The target is the flagellar FliJ protein from Treponema.

Target sequence: MKRFCFSLERVRRLRAFRVRELEVELSKVLAEYGSIDTQIRSIAGEYRARMQDVAPKRGAVFSAASVSAVQDQIDVLQLRREQLLHKQAHLSFTLEQLRERYAHARRAHEALLMLEEKEKTRWREQRLRAEDRACDDLVSARVPGAPSKH

Starting minibinder: MTYSERQLAKSRKKLVKFAKKELKKTKNPDLKKLFKEVIKIPADAGVEDYEEILKKAKEILKKGKDIEIVKELNVAAKIAYLWAEIVKEEKEQ

Structure prediction before any mutation:
């Protein structure tokens, strides 16, 4: 009796590898997306603080140089926010594509795992029937004087 | 107009310009229909309007044709969508 050998073992291994490959890629892009989201939130807070620095305040003294410096900082924050939004838009598209590829690869792998289990069940049943026939043959061979096959 | 409102208007103009350019070139009937919708986006369009464009672009992308054109449309519409969200948040404050 030979060990169980799945007829599509190589295809199963390739599909498993593809799923792991996509998981790694997804993890990398999700981490980058999270980093960008954090940066955008940080800029929003910084922008709010700089806007309060130029807001009219009771008893505050404004100089042209001070107002100009704060406005320059606000301009830099807005430029950085714009750059991050463009990068976020590109990453959103990449994530959508990767999620679709991952879902497809997972379904293909799971279908092959189901087929493997069906083949393994059939193999076990055939092994049990072969063992039952071997046992019956031994009982029949114990009968004294029975003609043997040649 | 606030800075965010100017950026939204700019991104809408870029999206509409892209749609007009590609409408003349495309032979894909699904894209032709969507570009015609994009060209008609009003200046006061909001988050929901851009979200609908993104949804329709996603359905076209699933068909696997004209992937690079659909990518450019998706990115342009997403940028407008993101600015529309910021404008909405600023008005609610």
């Amino acid at each position: 009796m030979k060990r169980f050998c799945f007829s599509l073992e190589r295809v199963r291994r390739l599909r498993a590898f593809r799923v792991r490959e996509l998981e790694v890629e997804l993890s990398k892009v999700l981490a980058e997306y999270g980093s960008i989201d954090t940066q955008i939130r940080s800029i929003a807070g910084e922008y709010r603080a700089r806007m309060q620095d130029v807001a009219p305040k009771r008893g505050a003294v404004f100089s042209a140089a001070s107002v100009s410096a704060v406005q320059d900082q606000i301009d830099v924050l807005q430029l950085r926010r714009e750059q991050l939004l463009h990068k976020q838009a590109h990453l959103s598209f990449t994530l959508e594509q990767l999620r679709e590829r991952y879902a497809h690869a997972r379904r293909a792998h799971e279908a092959l795992l189901m087929l493997e289990e069906k083949e393994k069940t059939r193999w076990r049943e055939q092994r049990l029937r072969a063992e039952d026939r071997a046992c019956d043959d031994l009982v029949s061979a114990r009968v004294p004087g029975a003609p043997s096959k040649h | 107009m606030t800075y965010s409102e100017r950026q939204l208007a700019k991104s809408r103009k870029k999206l509409v310009k892209f749609a007009k350019k590609e409408l003349k070139k495309t032979k894909n009937p699904d894209l032709k229909k969507l570009f015609k919708e994009v060209i008609k986006i009003p200046a006061d369009a909001g988050v929901e309007d851009y979200e609908e464009i993104l949804k329709k672009a996603k359905e076209i992308l699933k068909k696997g044709k004209d992937i690079e054109i659909v990518k450019e449309l998706n990115v342009a519409a997403k940028i407008a969508y993101l600015w529309a969200e910021i404008v909405k948040e600023e008005k609610e404050q």

All structures and binding outcomes here are computed predictions, not measurements.

Step 1 makes the swap Val75Ala in helix 4 of the binder, where the valine rests against the target's His90. Upon this swap, the complex is predicted to form far less readily, so the parent sequence (the best design so far) stays as it is. No reliable pose emerges, but alanine is probably too short to fill the space against His90.

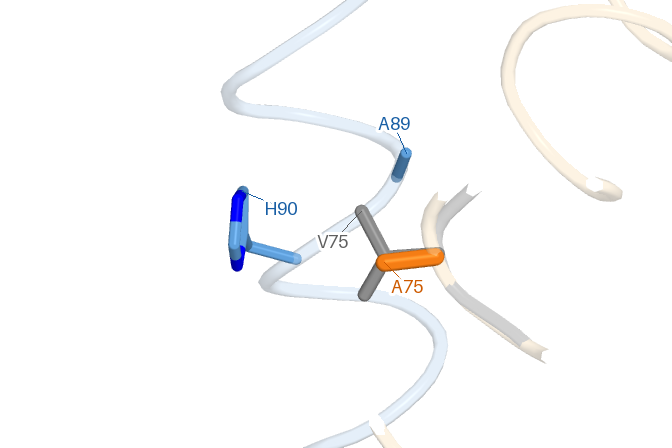
Val75Ala overlaid on the parent's pose near target Ala89 and His90, with the old side chain gray, the new one orange and target residues blue. Here and below, any dashes link polar atoms that lie close in one sampled model; a bond that most other predictions lack is treated as absent in the text.

Step 2 is Lys71Met+Ile79Val, both in helix 4. Lys71 lies against the target's Phe93, and Ile79 against its His86 and Ala89. Engineered into the parent sequence, the pair greatly loosens predicted binding and is dropped. The new contacts are uncertain, and either the lost charge or the smaller side chain at 79 could be responsible.

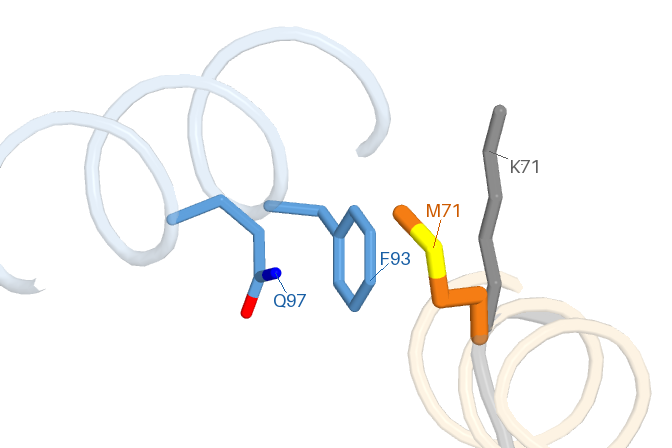
Lys71Met overlaid on the parent's pose, beside target Phe93 and Gln97.

Step 3 is Leu61Tyr+Val75Leu+Glu90Asp. Leu61, in helix 3, touches target Phe93 and Gln97, Val75 meets target His90, and Glu90 grazes target Arg81. Introducing these swaps is expected to lower binding sharply, and none is kept. The variant cannot be placed reliably; larger side chains at 61 and 75 may crowd the interface.

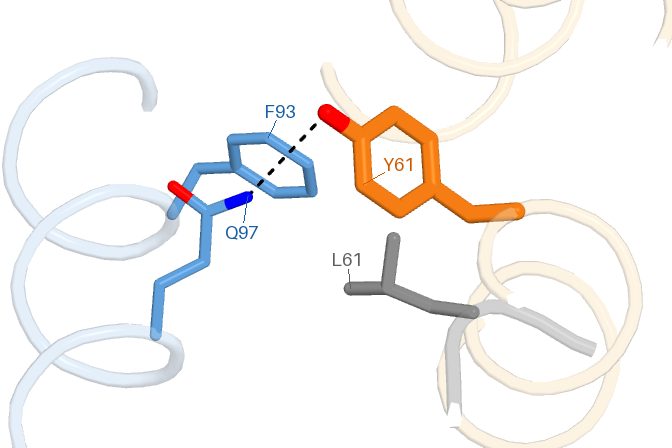
Leu61Tyr with target Phe93 and Gln97.

Step 4, Leu61Val+Lys71Phe, changes two residues that lean on the target's Phe93, with Leu61 also reaching its Gln97. With both swaps, the modelled complex forms far less readily, and the parent sequence stands. There is no dependable pose, though branching at 61 or a rigid ring at 71 might spoil the fit around Phe93.

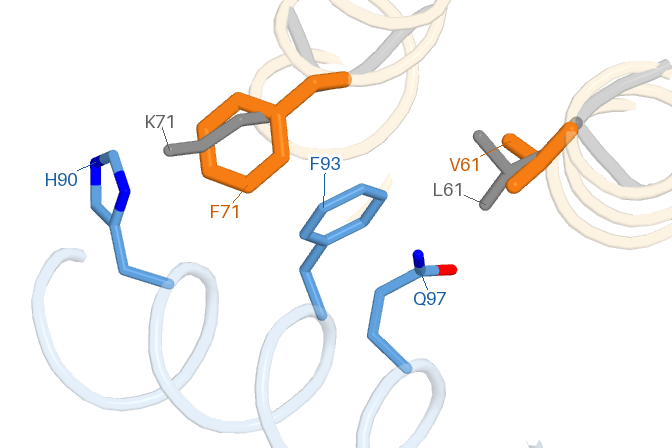
Leu61Val+Lys71Phe overlaid on the parent's pose, near target His90, Phe93 and Gln97.

Step 5 is Gln7Glu in helix 1, where the glutamine just brushes target Glu82. Built into the parent sequence, it loosens predicted binding and is dropped. Its contacts are unresolved, but repulsion between neighbouring carboxylates is a likely cause.

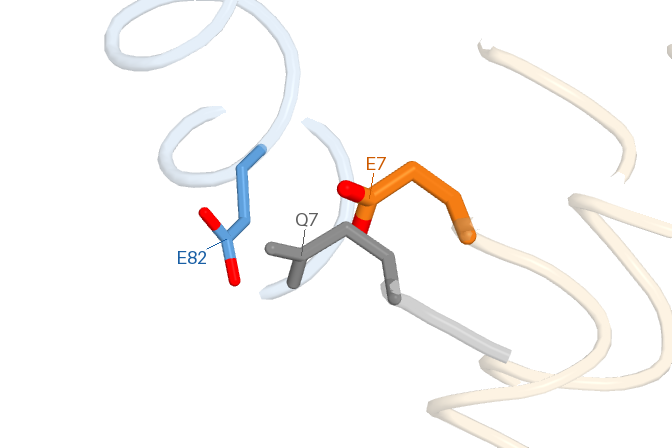
Gln7Glu beside target Glu82.

Step 6 is Lys62Arg+Leu82Glu. Lys62 in helix 3 skims target Glu100, while Leu82 in helix 4 sits on target Leu85. Introducing the pair is predicted to lower binding, so it is not kept. No clear pose results. An acid beside a hydrophobic leucine may be costly, although the two swaps are not tested separately.

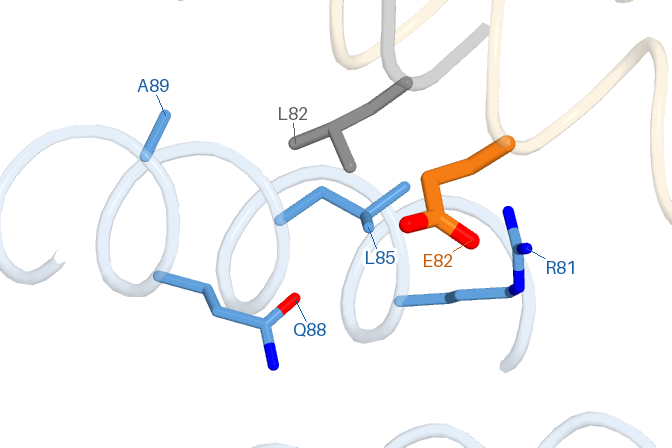
Leu82Glu among target Arg81, Leu85, Gln88 and Ala89.

Step 7 is Lys58Val+Asn74Ile+Lys78Glu. Lys58 in helix 3 forms a salt bridge with target Glu96, and in helix 4, Asn74 and Lys78 touch target Phe93 and Ala89, respectively. Upon these swaps, the complex is computed to form much less readily, and they are discarded. The binding mode is unclear, but removing two lysines and adding an acid plausibly suits this acidic stretch of the target poorly.

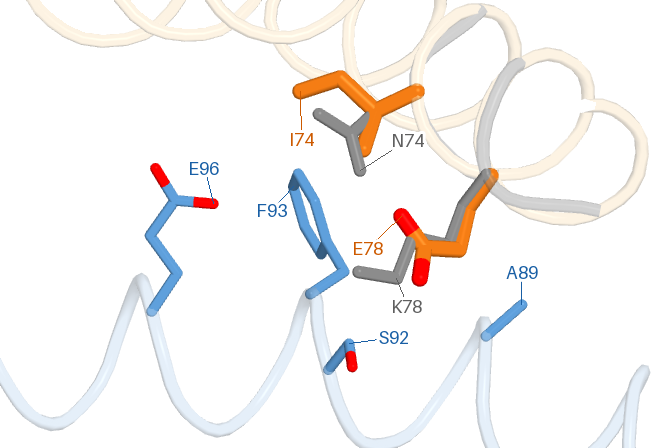
Asn74Ile+Lys78Glu overlaid on the parent's pose, with target Ala89, Ser92, Phe93 and Glu96.

Step 8 is Lys58Tyr alone, again replacing the salt-bridge partner of target Glu96. Engineered into the parent sequence, it greatly tightens predicted binding and is carried forward. Tyr58 lies against target Glu96 and Glu100 and hydrogen-bonds to the latter. The ring's broad surface and its hydroxyl seem to outweigh the lost salt bridge, even as Leu61 loses contact with target Gln97 and Ile86 with target Arg81.

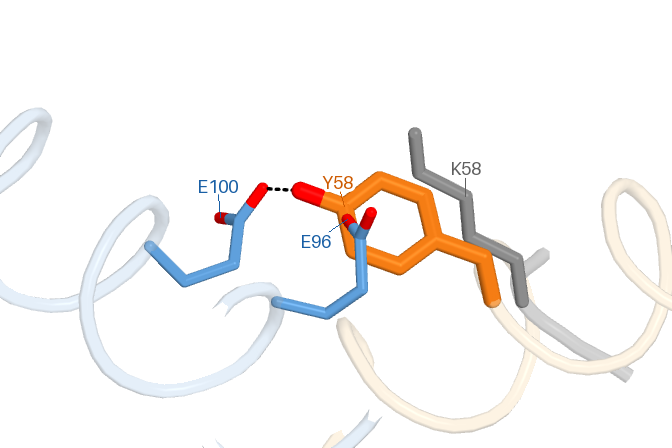
Lys58Tyr with target Glu96 and Glu100.

Step 9 is Tyr3Trp+Lys78Arg. Tyr3 in helix 1 touches target Gln78 and Glu82, hydrogen-bonding to the glutamate, and Lys78 lies along target Ala89 and Ser92. Introducing both is expected to lower binding steeply, and neither is kept. No trustworthy pose is found. Loss of the tyrosine hydroxyl may matter, as may the added bulk at either site.

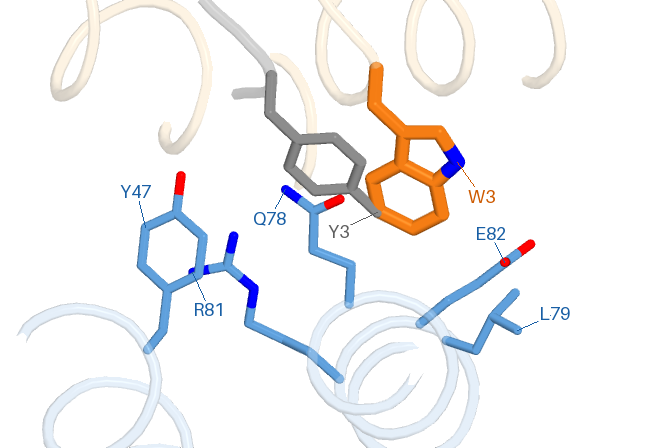
Tyr3Trp among target Tyr47, Gln78, Leu79, Arg81 and Glu82.

Step 10 is Asn74Asp, at a residue resting on target Phe93. After this swap, the modelled complex forms far less readily, and the parent sequence is unchanged. The new contacts cannot be assigned. Since the shape hardly changes, the likely cause is a negative charge beside the target's Phe93 ring and Glu96.

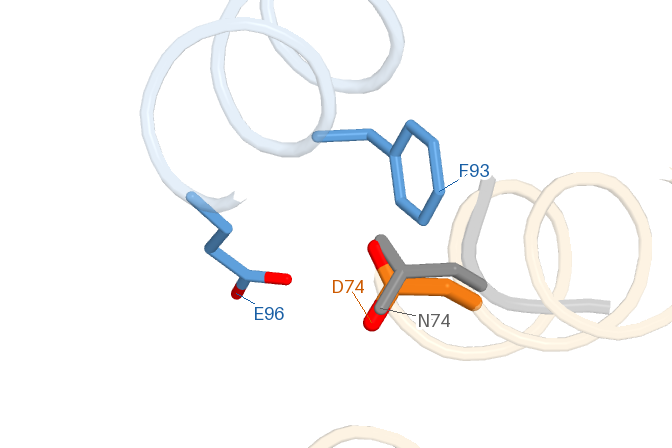
Asn74Asp near target Phe93 and Glu96.

Step 11, Asn74Trp, replaces the same neighbour of target Phe93. Placed in the parent sequence, it roughly preserves predicted binding and is not adopted. Trp74 spreads across target Ser92, Phe93 and Glu96, so there appears to be room for a large neutral ring. The contacts do not explain why the wider footprint brings no gain.

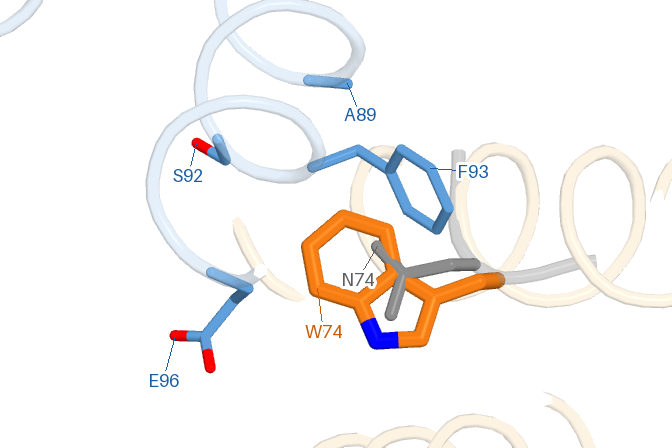
Asn74Trp with target Ala89, Ser92, Phe93 and Glu96.

Step 12 is Lys71Tyr+Asn74Tyr, where both old residues touch target Phe93. Introducing the tyrosines is predicted to lower binding greatly, and they are dropped. The pose is uncertain. Because position 74 accepts tryptophan, suspicion leans toward the loss of Lys71, but that swap is not isolated.

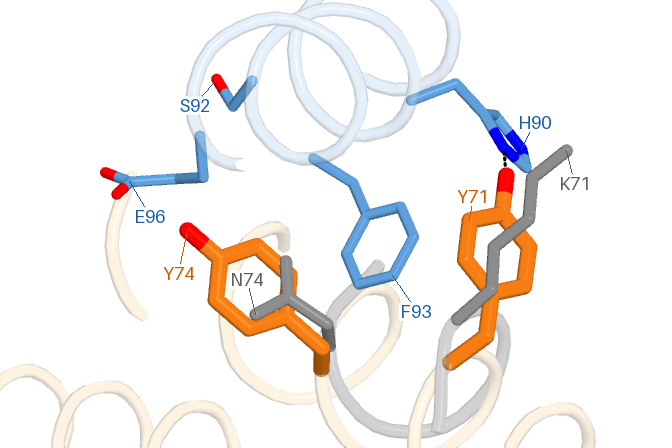
Lys71Tyr+Asn74Tyr near target His90, Ser92, Phe93 and Glu96.

Step 13 is Asn74Trp+Lys78Tyr+Lys88Glu. Asn74 meets target Phe93, Lys78 meets target Ala89 and Ser92, and Lys88 in helix 4 has no lasting target contact. Upon these swaps, the complex is predicted to form more readily, and all three join the parent sequence. Trp74 covers target Phe93 and Glu96 and hydrogen-bonds to target Ser92. Tyr78 keeps the lysine's contacts and adds a hydrogen bond to target Tyr33. Elsewhere, Leu61 regains target Gln97 and Gln7 slips off target Glu82. As Asn74Trp alone is neutral, the gain may come from Tyr78 or from the two rings together, though Lys88Glu could contribute.

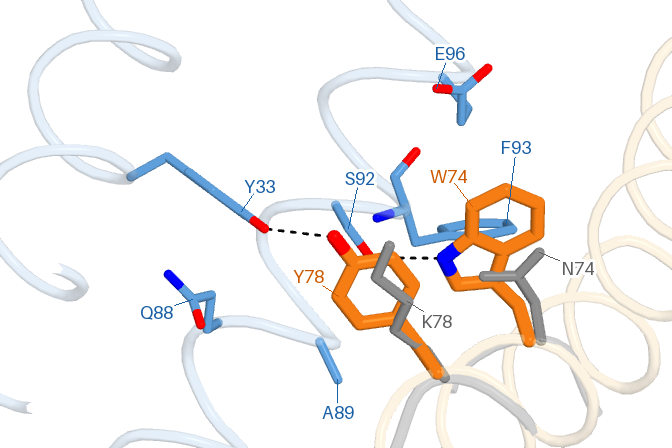
Asn74Trp+Lys78Tyr with target Tyr33, Gln88, Ala89, Ser92, Phe93 and Glu96.

Step 14 is Trp74Asn+Ile86Met. Trp74 spans target Ser92, Phe93 and Glu96, and Ile86 in helix 4 touches target Leu85. Engineered into the parent sequence, the pair loosens computed binding severely and is discarded. No firm pose is available. The tryptophan may matter more now that Tyr78 sits a helical turn away, or methionine may fit poorly at 86.

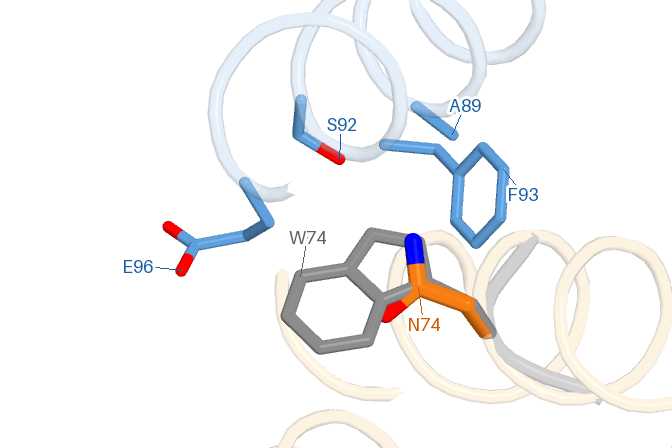
Trp74Asn overlaid on the parent's pose, with target Ala89, Ser92, Phe93 and Glu96.

Step 15 is Tyr58Arg+Leu82Lys. Tyr58 touches the target's Glu96 and hydrogen-bonds to its Glu100, while Leu82 rests on its Leu85. Introducing the pair is expected to raise binding, and both are carried forward. Arg58 forms a salt bridge with target Glu96, and Lys82 stays against target Leu85. Leu61 picks up target Glu96 and Tyr78 target Gln88, while Ile86 leaves target Leu85. Added positive charge probably suits the target's nearby acids, but neither swap can be credited alone.

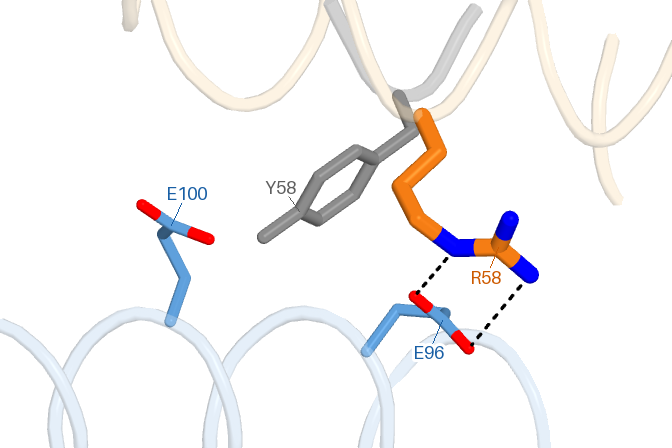
Tyr58Arg with target Glu96 and Glu100.

Step 16 is Thr2Ser+Glu59Lys+Val70Ile. Thr2 in a loop and Glu59 in helix 3 make no consistent target contact, and Val70 in helix 4 only grazes target Phe93. With these swaps, the modelled complex forms about as readily, and the parent sequence is retained. Ile70 remains a glancing contact, and Leu61 loses target Glu96. These positions seem too peripheral to matter much.

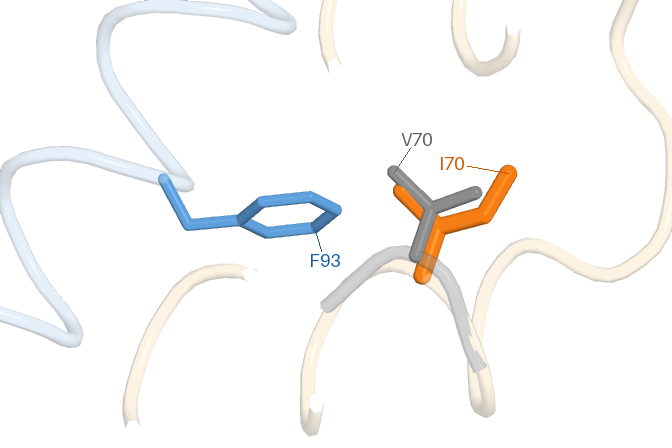
Val70Ile beside target Phe93.

Step 17 is Tyr78His+Ile79Leu. Tyr78 hydrogen-bonds to target Tyr33 and touches target Gln88, Ala89 and Ser92, while Ile79 sits on target His86 and Ala89. Built into the parent sequence, the pair leaves predicted binding about the same and is not adopted. His78 keeps the tyrosine's contacts and also presses against Tyr33, and Leu79 adds target Leu85. Lys82 gains a salt bridge to target Asp37, Trp74 and Ile86 settle against target Ser92 and Leu85, respectively, and Ile67 loses target Phe93. The new side chains apparently do the same jobs as the old, and the extra contacts bring no clear benefit.

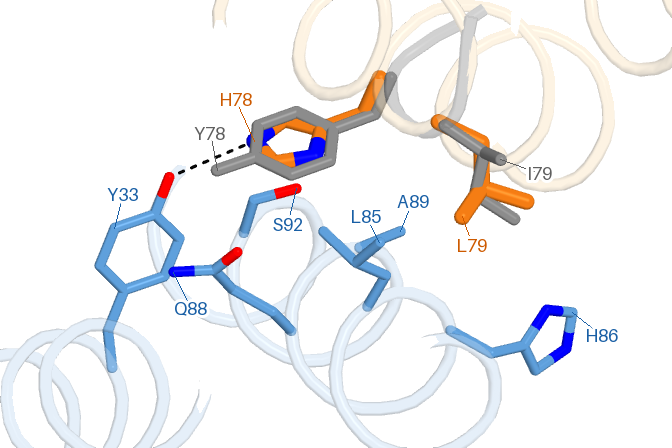
Tyr78His+Ile79Leu with target Tyr33, Leu85, His86, Gln88, Ala89 and Ser92.

The best design overall comes from step 15 and differs from the start by Lys58Arg+Asn74Trp+Lys78Tyr+Leu82Lys+Lys88Glu. It is predicted to bind far better than the starting minibinder, with a confidently modelled interface.

Final sequence: MTYSERQLAKSRKKLVKFAKKELKKTKNPDLKKLFKEVIKIPADAGVEDYEEILKKAREILKKGKDIEIVKELWVAAYIAYKWAEIVEEEKEQ

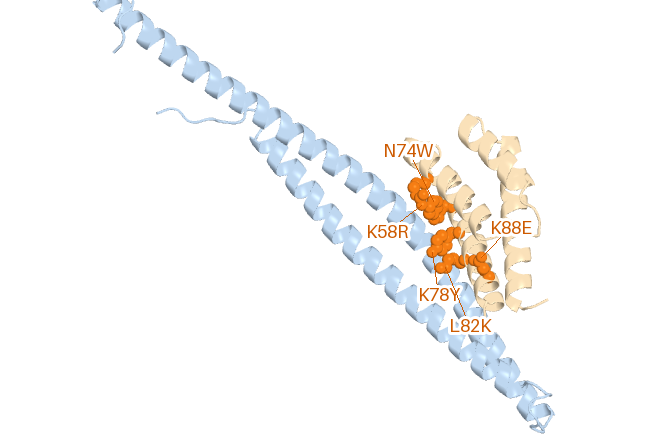
The final complex, with the target pale blue, the binder pale orange and the side chains that differ from the start as orange spheres.

The predictions favor a binder whose helix 4 covers the target from Arg81 to Glu96, with helix 3 reaching its Phe93, Glu96 and Glu100. At the centre they favor two rings that can hydrogen-bond: tryptophan at binder position 74, toward target Ser92, and tyrosine at 78, toward target Tyr33. Histidine at 78 does about as well when paired with Leu79. Position 58 needs a side chain that engages the target's glutamates, either tyrosine or, better, arginine together with Lys82. Around these, the favored binder keeps aliphatic residues at 61, 75 and 79, Lys71 on target Phe93, Trp83 on target Arg81 and Leu85, and Tyr3 hydrogen-bonded to target Glu82.

The clearest things to avoid are acids at binder positions 7 and 74 and shrinking Val75 to alanine. Acids at 78 and 82 and the replacements tried for Tyr3, Leu61 and Lys71 also accompany weaker predicted binding, though that evidence comes only from combined swaps.